The target was a papain-like cysteine peptidase from Methylomagnum ishizawai: MLYSRELCILSVGTSCQAEWQAHKNIELIAGITGIEHLTKRGTYLDYIITQPGCVIEWLREGGPAIPPLEELYIHGGRPRWDRYGFHFWHDFPRQEGSLEMIRENYENFISKRAHVRKNFDLAGRAKKLIVLWSNLQNNIHNGYIPEVCLDPVDYGVLMALKQEVARFFDRDIEFVVTTRPDRIVNPPAADDGLVIFEPDTSSWEGSDSQWTALFKRLLGAG

The starting design was an 89-residue minibinder: DDDDEDYEDDIDDALYELEYQFNIHFDFNPDKYTLEDAEKIQEKVVEDLLKEAKYRGYSDEQIDEMLEMLFEFFAELLEEFRKFKRKRR

Computed backbone of the complex, before any changes:
């Protein structure tokens, strides 16, 4: 997330791109807002791959928790928290995935989860909370990572996610969905929080120009 | 919230950022990811940590210790990277 007492920009899914692009734009955002101390902090849902219905259930059940060892399994060579379908694609060593590899690295894993849990809880303290959800990352949709193939998402599920995030932090939020026309089902005719990007398959990072334009629009730079 | 927690949180944030920035490129784009790219990630993480240290008023000794931890961890990440590159070809 990007964090200050004045502003927090938090990613709640579905993968890495929204958090990556928020961090990449920190200087722009600080310049537009005039915030003197805007910082980068990793949070619980950053850099993992999730489904929004599962994030809703996770929030209803108390949100950031330490995954029990017995609930971690290997899917696509990488550990997954089977209870919520959270794919920990980057949290473990790059070796052949196994239950033994999970056990050997579990203490380090839960230490990192405890740290990012603390940061996730911090997001609600900011005066303004902007919450991002994005399914623009191409390498998780086109079968490049077969075990992590995400379906198009129903907009109603994303509105339920918005409500659940607002309930979890006990406050109003600004919720922003970035998606493609082929990756959203039942979009409304108009919603300022729904942002349709032109497809960009050049990298997993996404379109720098479209993300920059979004942050300028959200924060009033015109 | 006290100075010791801020110090530990700042180094933990820096180590987390270094690891995930490194891992994401390596996991998603291993054939395009170079040593130069990895060094740029480290330089940016160090730059961000030094900005935070200046804001918090950490001593030169605290900063040196934080940098040592980052450089040692980066060396571990690079060793994993070299092992992985030898396997993939």
């Amino acid at each position: 997330m990007l964090y200050s007492r004045e502003l927090c920009i938090l990613s709640v899914g579905t993968s890495c791109q929204a958090e990556w692009q928020a961090h990449k734009n920190i200087e722009l955002i600080a310049g537009i807002t005039g915030i003197e101390h805007l910082t980068k902090r990793g949070t619980y849902l950053d850099y993992i791959i999730t489904q929004p219905g599962c994030v809703i259930e996770w929030l209803r059940e108390g949100g950031p928790a330490i995954p029990p060892l017995e609930e971690l399994y290997i899917h696509g060579g990488r550990p997954r928290w089977d209870r919520y379908g959270f794919h920990f694609w980057h949290d473990f060593p790059r070796q052949e995935g196994s239950l033994e590899m999970i056990r050997e690295n579990y203490e380090n894993f839960i230490s990192k989860r405890a740290h990012v849990r603390k940061n996730f809880d911090l997001a609600g303290r900011a005066k303004k909370l902007i919450v991002l959800w994005s399914n623009l990352q191409n390498n998780i949709h086109n079968g490049y990572i077969p075990e992590v193939c995400l379906d198009p998402v129903d907009y109603g599920v994303l509105m339920a996610l918005k409500q659940e995030v607002a309930r979890f932090f006990d406050r109003d939020i600004e919720f922003v969905v970035t998606t493609r026309p082929d990756r959203i089902v039942n979009p409304p005719a108009a919603d300022d929080g729904l942002v349709i990007f032109e497809p960009d398959t050049s990298s997993w990072e996404g379109s720098d120009s479209q993300w920059t334009a979004l942050f300028k629009r959200l924060l009033g730079a015109g | 919230d006290d100075d010791d927690e801020d110090y530990e949180d700042d180094i933990d944030d820096a180590l987390y950022e270094l690891e995930y920035q490194f891992n994401i490129h390596f996991d998603f784009n291993p054939d395009k990811y170079t040593l130069e790219d990895a060094e740029k990630i480290q330089e940016k993480v160090v730059e961000d940590l030094l900005k935070e240290a200046k804001y918090r008023g950490y001593s030169d000794e605290q900063i040196d210790e934080m940098l040592e931890m980052l450089f040692e961890f980066f060396a571990e990440l690079l060793e994993e990277f070299r092992k992985f590159k030898r396997k993939r070809r």

The binder's first helix ran from a basic patch on the target (Arg41, Lys112, Lys118) to a largely aromatic pocket (Cys16, Tyr47, His90, Trp204), with the target's Arg78 and Arg94 nearby. Its second helix lay beside the target's His37 and Lys40.

All structures and changes in binding described here came from computation, not experiment. Each design was compared with the template, the best sequence up to that point. Replaced residues always belong to the binder, and the partners they touch belong to the target.

## Design 1

Asp13 was changed to Pro, Tyr20 to Pro and Tyr55 to Arg. Asp13 had formed a salt bridge with Arg41, Tyr20 had rested against Tyr47, His90 and Asp91, and Tyr55 against His37. The predicted loss was large, and the binder could not be placed reliably. Proline lacks a backbone amide hydrogen, so the prolines probably disrupted the main binding helix.

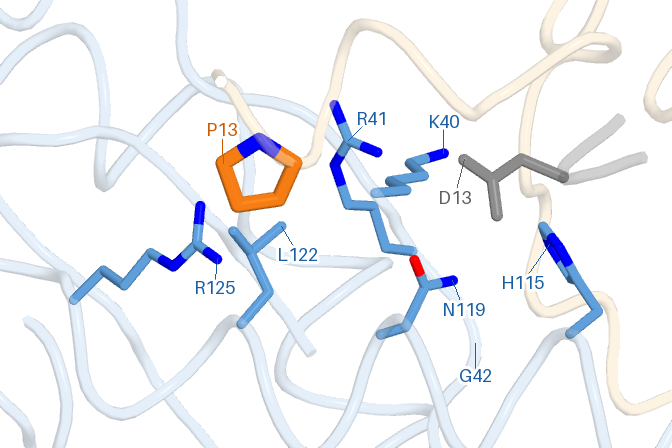
Asp13 to Pro, overlaid on the template's pose near the target's Arg41, His115 and Asn119, with the old side chain gray, the new one orange and target residues blue. The close-ups each come from a single predicted structure, whose polar contacts are dashed; the discussion ignores those that don't recur across predictions.

## Design 2

The replacements were His25 to Tyr, Asp27 to Lys and Asp48 to Glu. His25 had touched Trp20, Asp27 had paired with Arg78 and Arg94, and Asp48 with Lys40. The set was expected to reduce affinity sharply. Tyr25 and Glu48 kept their partners, but Lys27 forfeited the salt bridges. A positive charge beside the arginines was the likeliest cause.

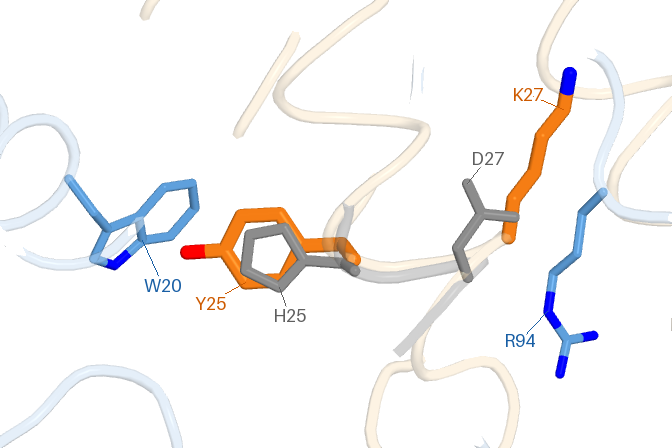
Asp27 to Lys and His25 to Tyr by the target's Arg94 and Trp20, with the old binder overlaid on the new pose.

## Design 3

Tyr20 became Arg, Ile24 became Leu and Phe28 became Ala. All had lain against His90, with Ile24 and Phe28 also reaching Cys16 and Trp204. The predicted effect was negative. Leu24 preserved the isoleucine's contacts, whereas Ala28 gave up most of the ring's, and Arg20 approached the like-charged Arg113. Repulsion or lost packing may have been responsible.

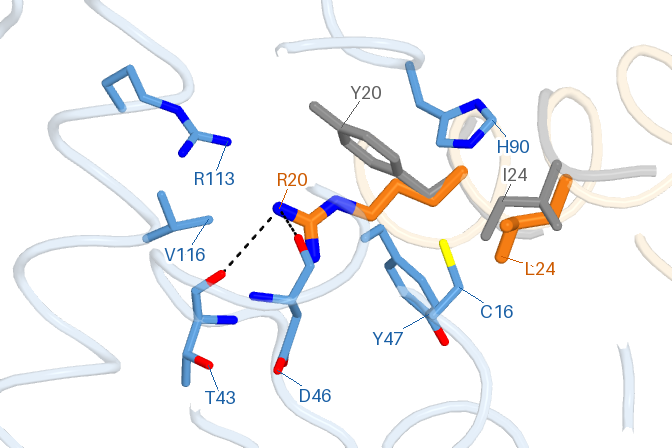
Tyr20 to Arg and Ile24 to Leu among the target's Cys16, Tyr47, His90 and Arg113.

## Design 4

This design changed Asp9 to Ser, Ile24 to Val and Tyr55 to Arg. Asp9 had paired with Lys118, Ile24 had occupied the pocket, and Tyr55 had leaned on His37. The combination was expected to hurt. Ser9 lost the salt bridge, a plausible cost. Val24 no longer reached Cys16, and although Arg55 stayed on His37, the binder's Glu52 lost its hydrogen bond there.

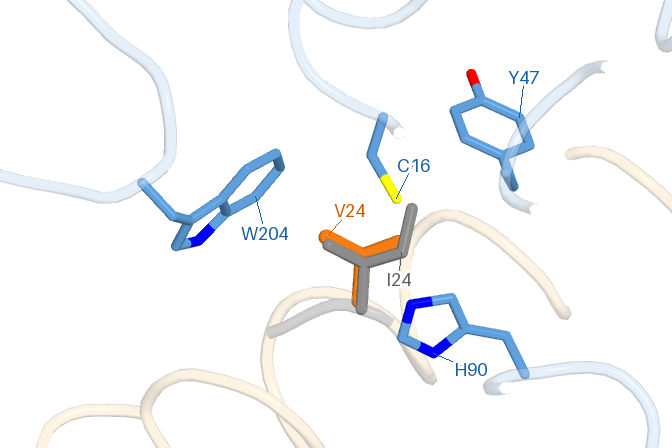
Ile24 to Val beside the target's Cys16, Tyr47, His90 and Trp204.

## Design 5

Asp13 was replaced by Ser, Gln21 by Tyr and Asn23 by Leu. Besides pairing with Arg41, Asp13 had hydrogen-bonded to His115 and Asn119. Gln21 had touched Trp20, and Asn23 had bonded to Arg94 and the His90 backbone. A loss was predicted. Tyr21 added a hydrogen bond to the target's His23, but Ser13 and Leu23 abandoned their polar links, which probably mattered more.

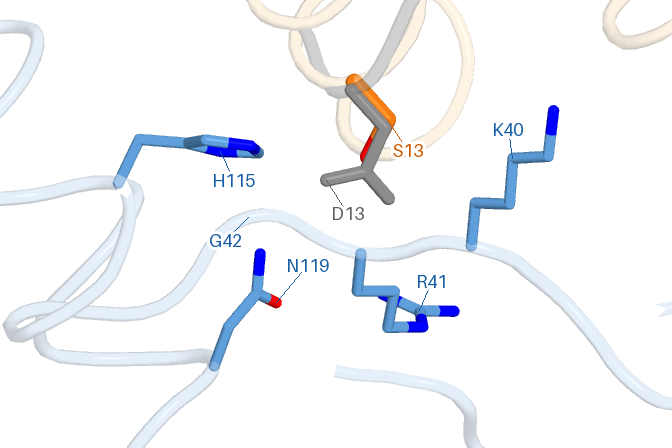
Asp13 to Ser near the target's Arg41, His115 and Asn119.

## Design 6

Tyr16 to Arg was combined with Asp48 to Asn and Tyr55 to Met. Tyr16 had lain on Gly42, Tyr47 and Val116, Asp48 had paired with Lys40, and Tyr55 had touched His37. These replacements were expected to hurt badly. The binder shifted, Arg16 met Ser111 and His115, Asn48 had no lasting partner, and the binder's Asp9 parted from Lys118. Making the binder more positive probably suited this basic surface poorly.

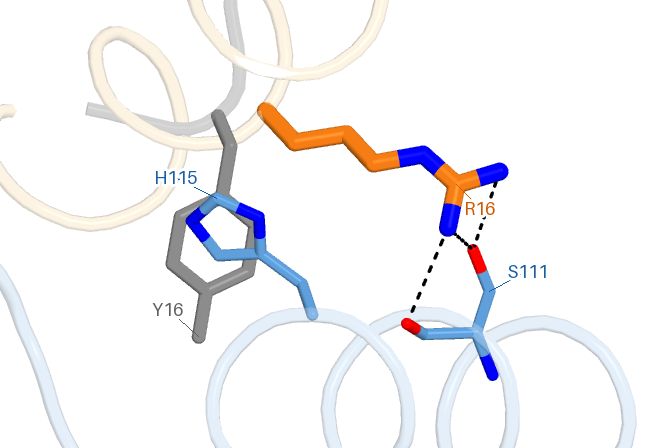
Tyr16 to Arg by the target's Ser111 and His115, with the old binder overlaid on the new pose.

## Design 7

Asp12 was changed to Thr, Glu17 to Asp and Ile24 to Val. Asp12 had touched His115, Glu17 had hydrogen-bonded to the target's His23, and Ile24 had sat in the pocket. The result was a predicted gain, and all three replacements entered the template.

Thr12 stayed on His115, Asp17 formed a salt bridge with Lys40, and the binder's Tyr16 moved onto Lys112 and His115. The new charge pair or this repacking may have helped. Val24 had also appeared in design 4, so it did not guarantee a gain.

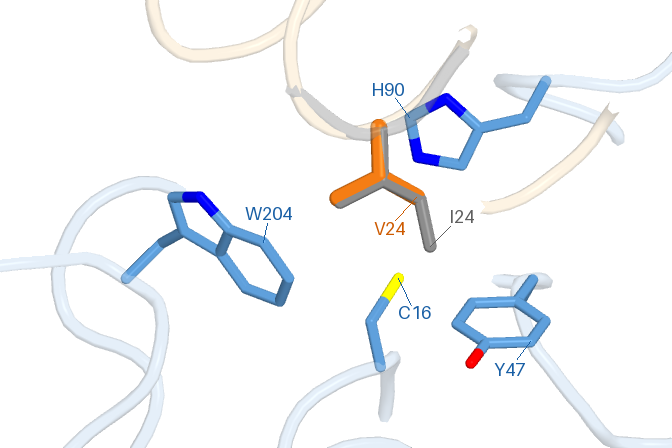
Ile24 to Val in the pocket formed by the target's Cys16, Tyr47, His90 and Trp204.

## Design 8

The replacements were Gln21 to Val, Asn23 to Glu and Phe28 to Tyr. Gln21 had touched Trp20, Asn23 had bonded to His90 and Arg94, and Phe28 had contacted Cys16, His90, Asn139 and Trp204. Predicted affinity fell steeply. Glu23 gained a salt bridge to Arg94 but lost the bond to the His90 backbone, and Tyr28 retained only Trp204. This end of the helix apparently sat less well in this combination.

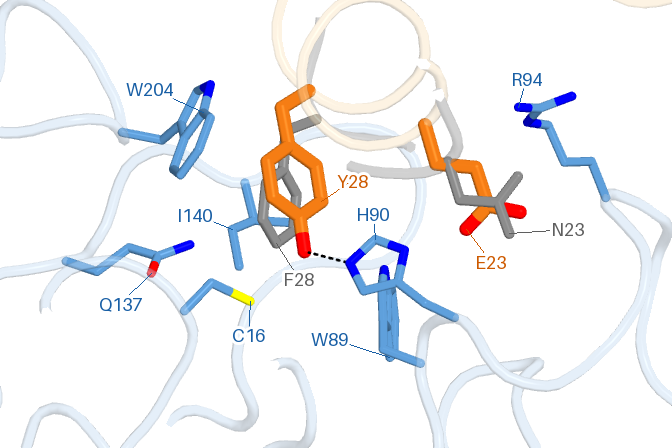
Phe28 to Tyr and Asn23 to Glu near the target's His90, Arg94 and Trp204.

## Design 9

Asp17 became His, Phe28 became Glu and Glu80 became Ser. Asp17 had paired with Lys40, Phe28 had lined the pocket, and Glu80, on the third helix, had grazed Pro93 and Arg94. The predicted effect was about neutral, and the template was kept. His17 lay against the target's His23, Lys40 and Arg41, while Glu28 touched Trp204 and bonded to the Ile140 backbone. These contacts may have offset the lost salt bridge and ring.

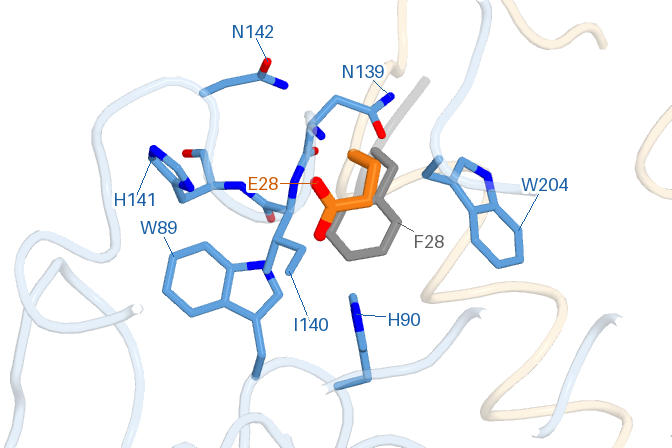
Phe28 to Glu beside the target's Ile140 and Trp204.

## Design 10

This design changed Asp9 to Gln, Glu19 to Trp and Gln21 to Leu. The acids had paired with Lys118 and Lys112 respectively, and Gln21 had rested on Trp20. The changes were expected to reduce affinity. Gln9 bonded to Asn119, Trp19 spread over Asp91, Phe92 and Lys112, and Leu21 reached Tyr47. The added packing seemingly could not repay the missing salt bridges, including that of the binder's Asp17.

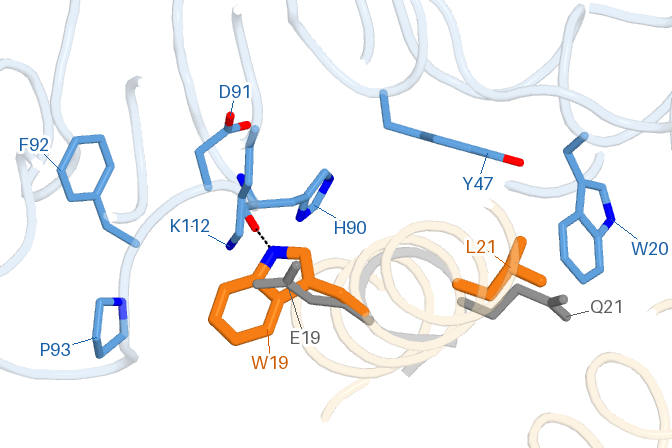
Glu19 to Trp and Gln21 to Leu near the target's Trp20, Tyr47, Phe92 and Lys112.

## Design 11

Asp17 was replaced by Leu, Tyr20 by Asp and Phe28 by Tyr. Asp17 had paired with Lys40, Tyr20 had contacted Tyr47, His90, Asp91, Lys112 and Arg113, and Phe28 had packed between His90 and Trp204. Together they were expected to enhance affinity, and this design became the template.

Leu17 lay against Lys40 and Arg41, whose long side chains offer nonpolar surface. Asp20 formed a salt bridge with Lys112, despite the nearby Asp91. Tyr28 kept the phenylalanine's contacts, reached Tyr144 and hydrogen-bonded to His90 and Gln137. Any of these could have contributed. The same tyrosine had made few contacts in design 8, suggesting that its fit depended on its neighbors.

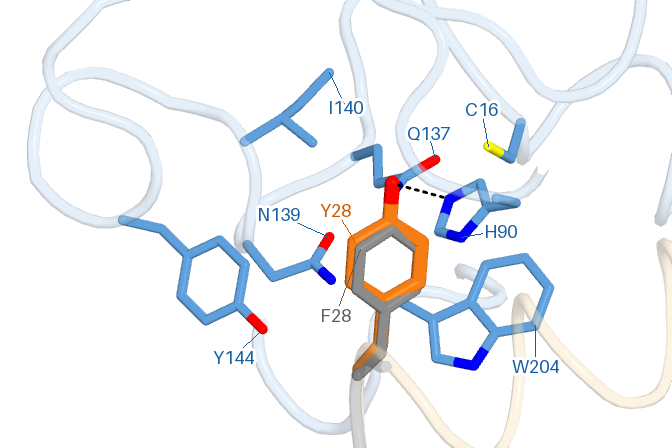
Phe28 to Tyr among the target's His90, Gln137, Tyr144 and Trp204.

## Design 12

Val24 to Asn was combined with Phe26 to Gln and Arg56 to Asp. Val24 had occupied the pocket, Phe26 had rested on Arg94, and Arg56 had stood near the like-charged Arg41. A predicted loss followed. Asn24 bonded to His90 but left Tyr47, Gln26 only brushed Arg94, and Asp56 found no stable partner. Lost nonpolar packing probably outweighed any relief of repulsion.

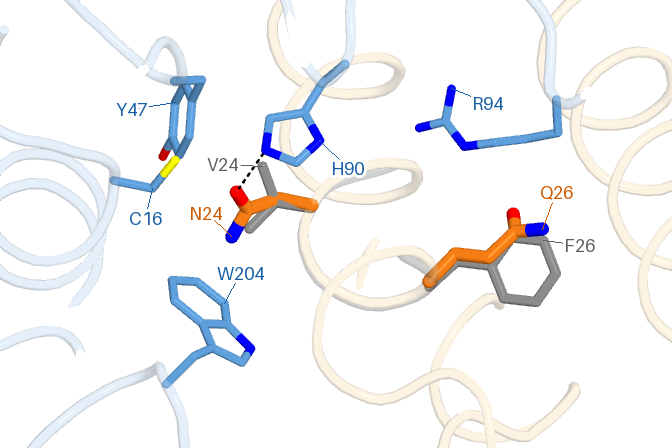
Val24 to Asn and Phe26 to Gln by the target's Tyr47, His90 and Arg94.

## Design 13

Asn23 was changed to Gln, Val24 to Ile and His25 to Ile. Asn23 had bonded to His90 and Arg94, Val24 had sat in the pocket, and His25 had touched Trp20 and Trp204 while bonding to Glu205. The predicted effect was negative. Ile24 stayed in the pocket, but Gln23 and Ile25 made only glancing contact. Their lost hydrogen bonds offered a likely explanation.

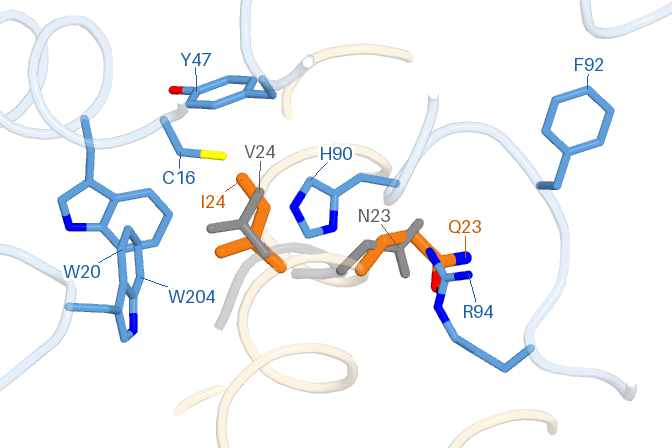
Val24 to Ile and Asn23 to Gln near the target's Trp20, His90, Arg94 and Trp204.

## Design 14

Asn23 and Asp27 each became Trp, and Tyr28 became Ser. Asn23 had bonded to His90 and Arg94, Asp27 had paired with Arg78 and Arg94, and Tyr28 had filled the pocket's far end. This set was expected to hurt. Both tryptophans lay against Arg94, and Trp27 also reached Arg78, Trp89 and Tyr144, but Ser28 made little contact. Bulk apparently could not substitute for the polar links and the tyrosine ring.

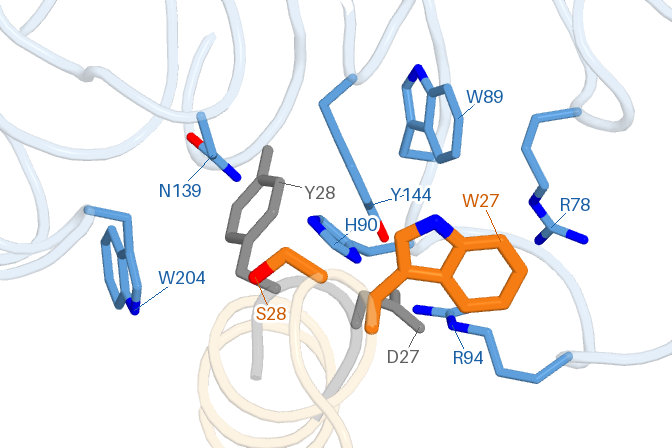
Tyr28 to Ser and Asp27 to Trp among the target's Arg78, Trp89, Arg94 and Tyr144.

## Design 15

The replacements were Asp9 to Asn, Asn23 to Val and Arg56 to Leu. Asp9 had paired with Lys118, Asn23 had linked His90 and Arg94, and Arg56 had been close to Arg41. Affinity was predicted to fall. Asn9 made a hydrogen bond in place of the salt bridge, Val23 merely touched His90, and Leu56 had no consistent partner. Weaker polar anchoring was the probable cause.

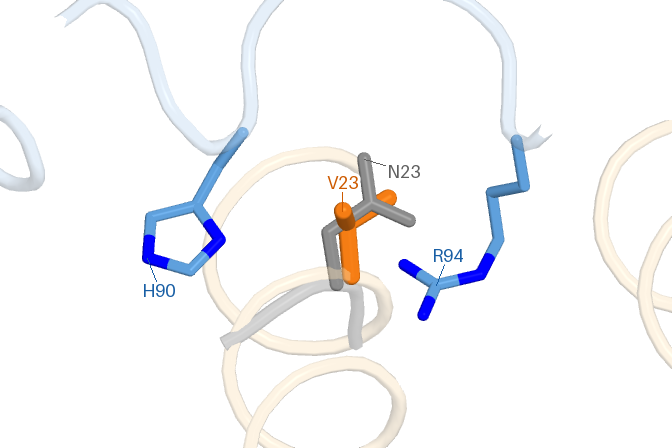
Asn23 to Val beside the target's His90 and Arg94.

## Design 16

This design changed Asn23 to Gln, His25 to Ile and Tyr55 to Arg. Asn23 had bonded to His90 and Arg94, His25 to Glu205, and Tyr55 had leaned on His37. The outcome was a predicted loss. Arg55 remained on His37 and Gln23 held Arg94, but the bond to the His90 backbone was gone, perhaps because glutamine was too long. Ile25 lost Trp204 and Glu205, another possible cost.

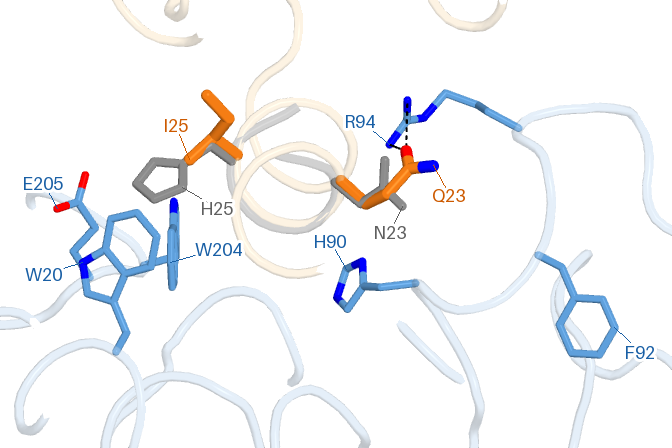
Asn23 to Gln and His25 to Ile near the target's Trp20, His90, Arg94 and Glu205.

## Design 17

Asn23 was replaced by Gln, Val24 by Lys and Asp48 by Lys. Asn23 had bonded to His90 and Arg94, Val24 had packed in the pocket, and Asp48 had paired with Lys40. The predicted effect was strongly negative. Gln23 lost its hydrogen bonds, Lys24 put a charge among aromatic rings, and Lys48 faced another lysine. Burying one charge and reversing another probably deepened the loss.

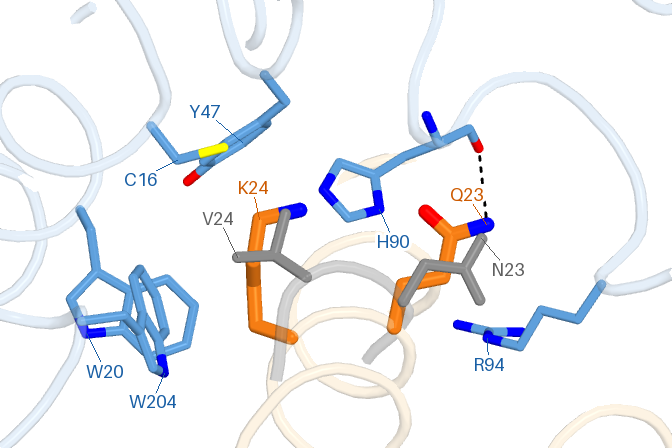
Val24 to Lys and Asn23 to Gln among the target's Tyr47, His90, Arg94 and Trp204.

## What the target wanted

Design 11 was the best overall, carrying Thr12, Leu17, Asp20, Val24 and Tyr28. Its interface was confidently modelled, and it was expected to bind far better than the starting design.

Its sequence was: DDDDEDYEDDITDALYLLEDQFNVHFDYNPDKYTLEDAEKIQEKVVEDLLKEAKYRGYSDEQIDEMLEMLFEFFAELLEEFRKFKRKRR

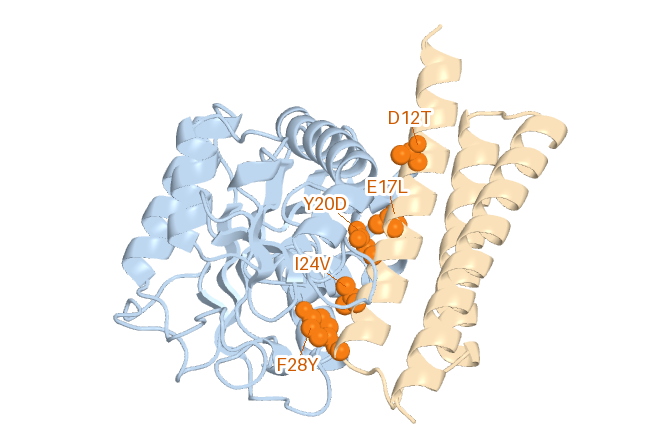
The whole final complex, with the target pale blue, the binder pale orange and side chains that differ from the start as orange spheres.

Because replacements came in groups, individual preferences remained inferences. The predictions favored acids facing the target's basic residues: the binder's Asp9 at Lys118, Asp13 at Arg41, Glu19 and Asp20 at Lys112, Asp27 at Arg78 and Arg94, and Asp48 at Lys40. They also favored a compact nonpolar residue at binder position 24, with Tyr16, Leu17 and Phe26 packing along the helix. Tyrosine suited position 28 when it could reach His90 and Gln137, although that position allowed some variation.

Among the binder's hydrogen-bonding residues, the predictions favored His25 near the target's Glu205 and Asn23 at the His90 backbone; every design that replaced either carried a predicted loss. They disfavored proline within the first helix, polar or charged residues at position 24, trading salt bridges for bulk, and new positive charges facing the target's lysines and arginines.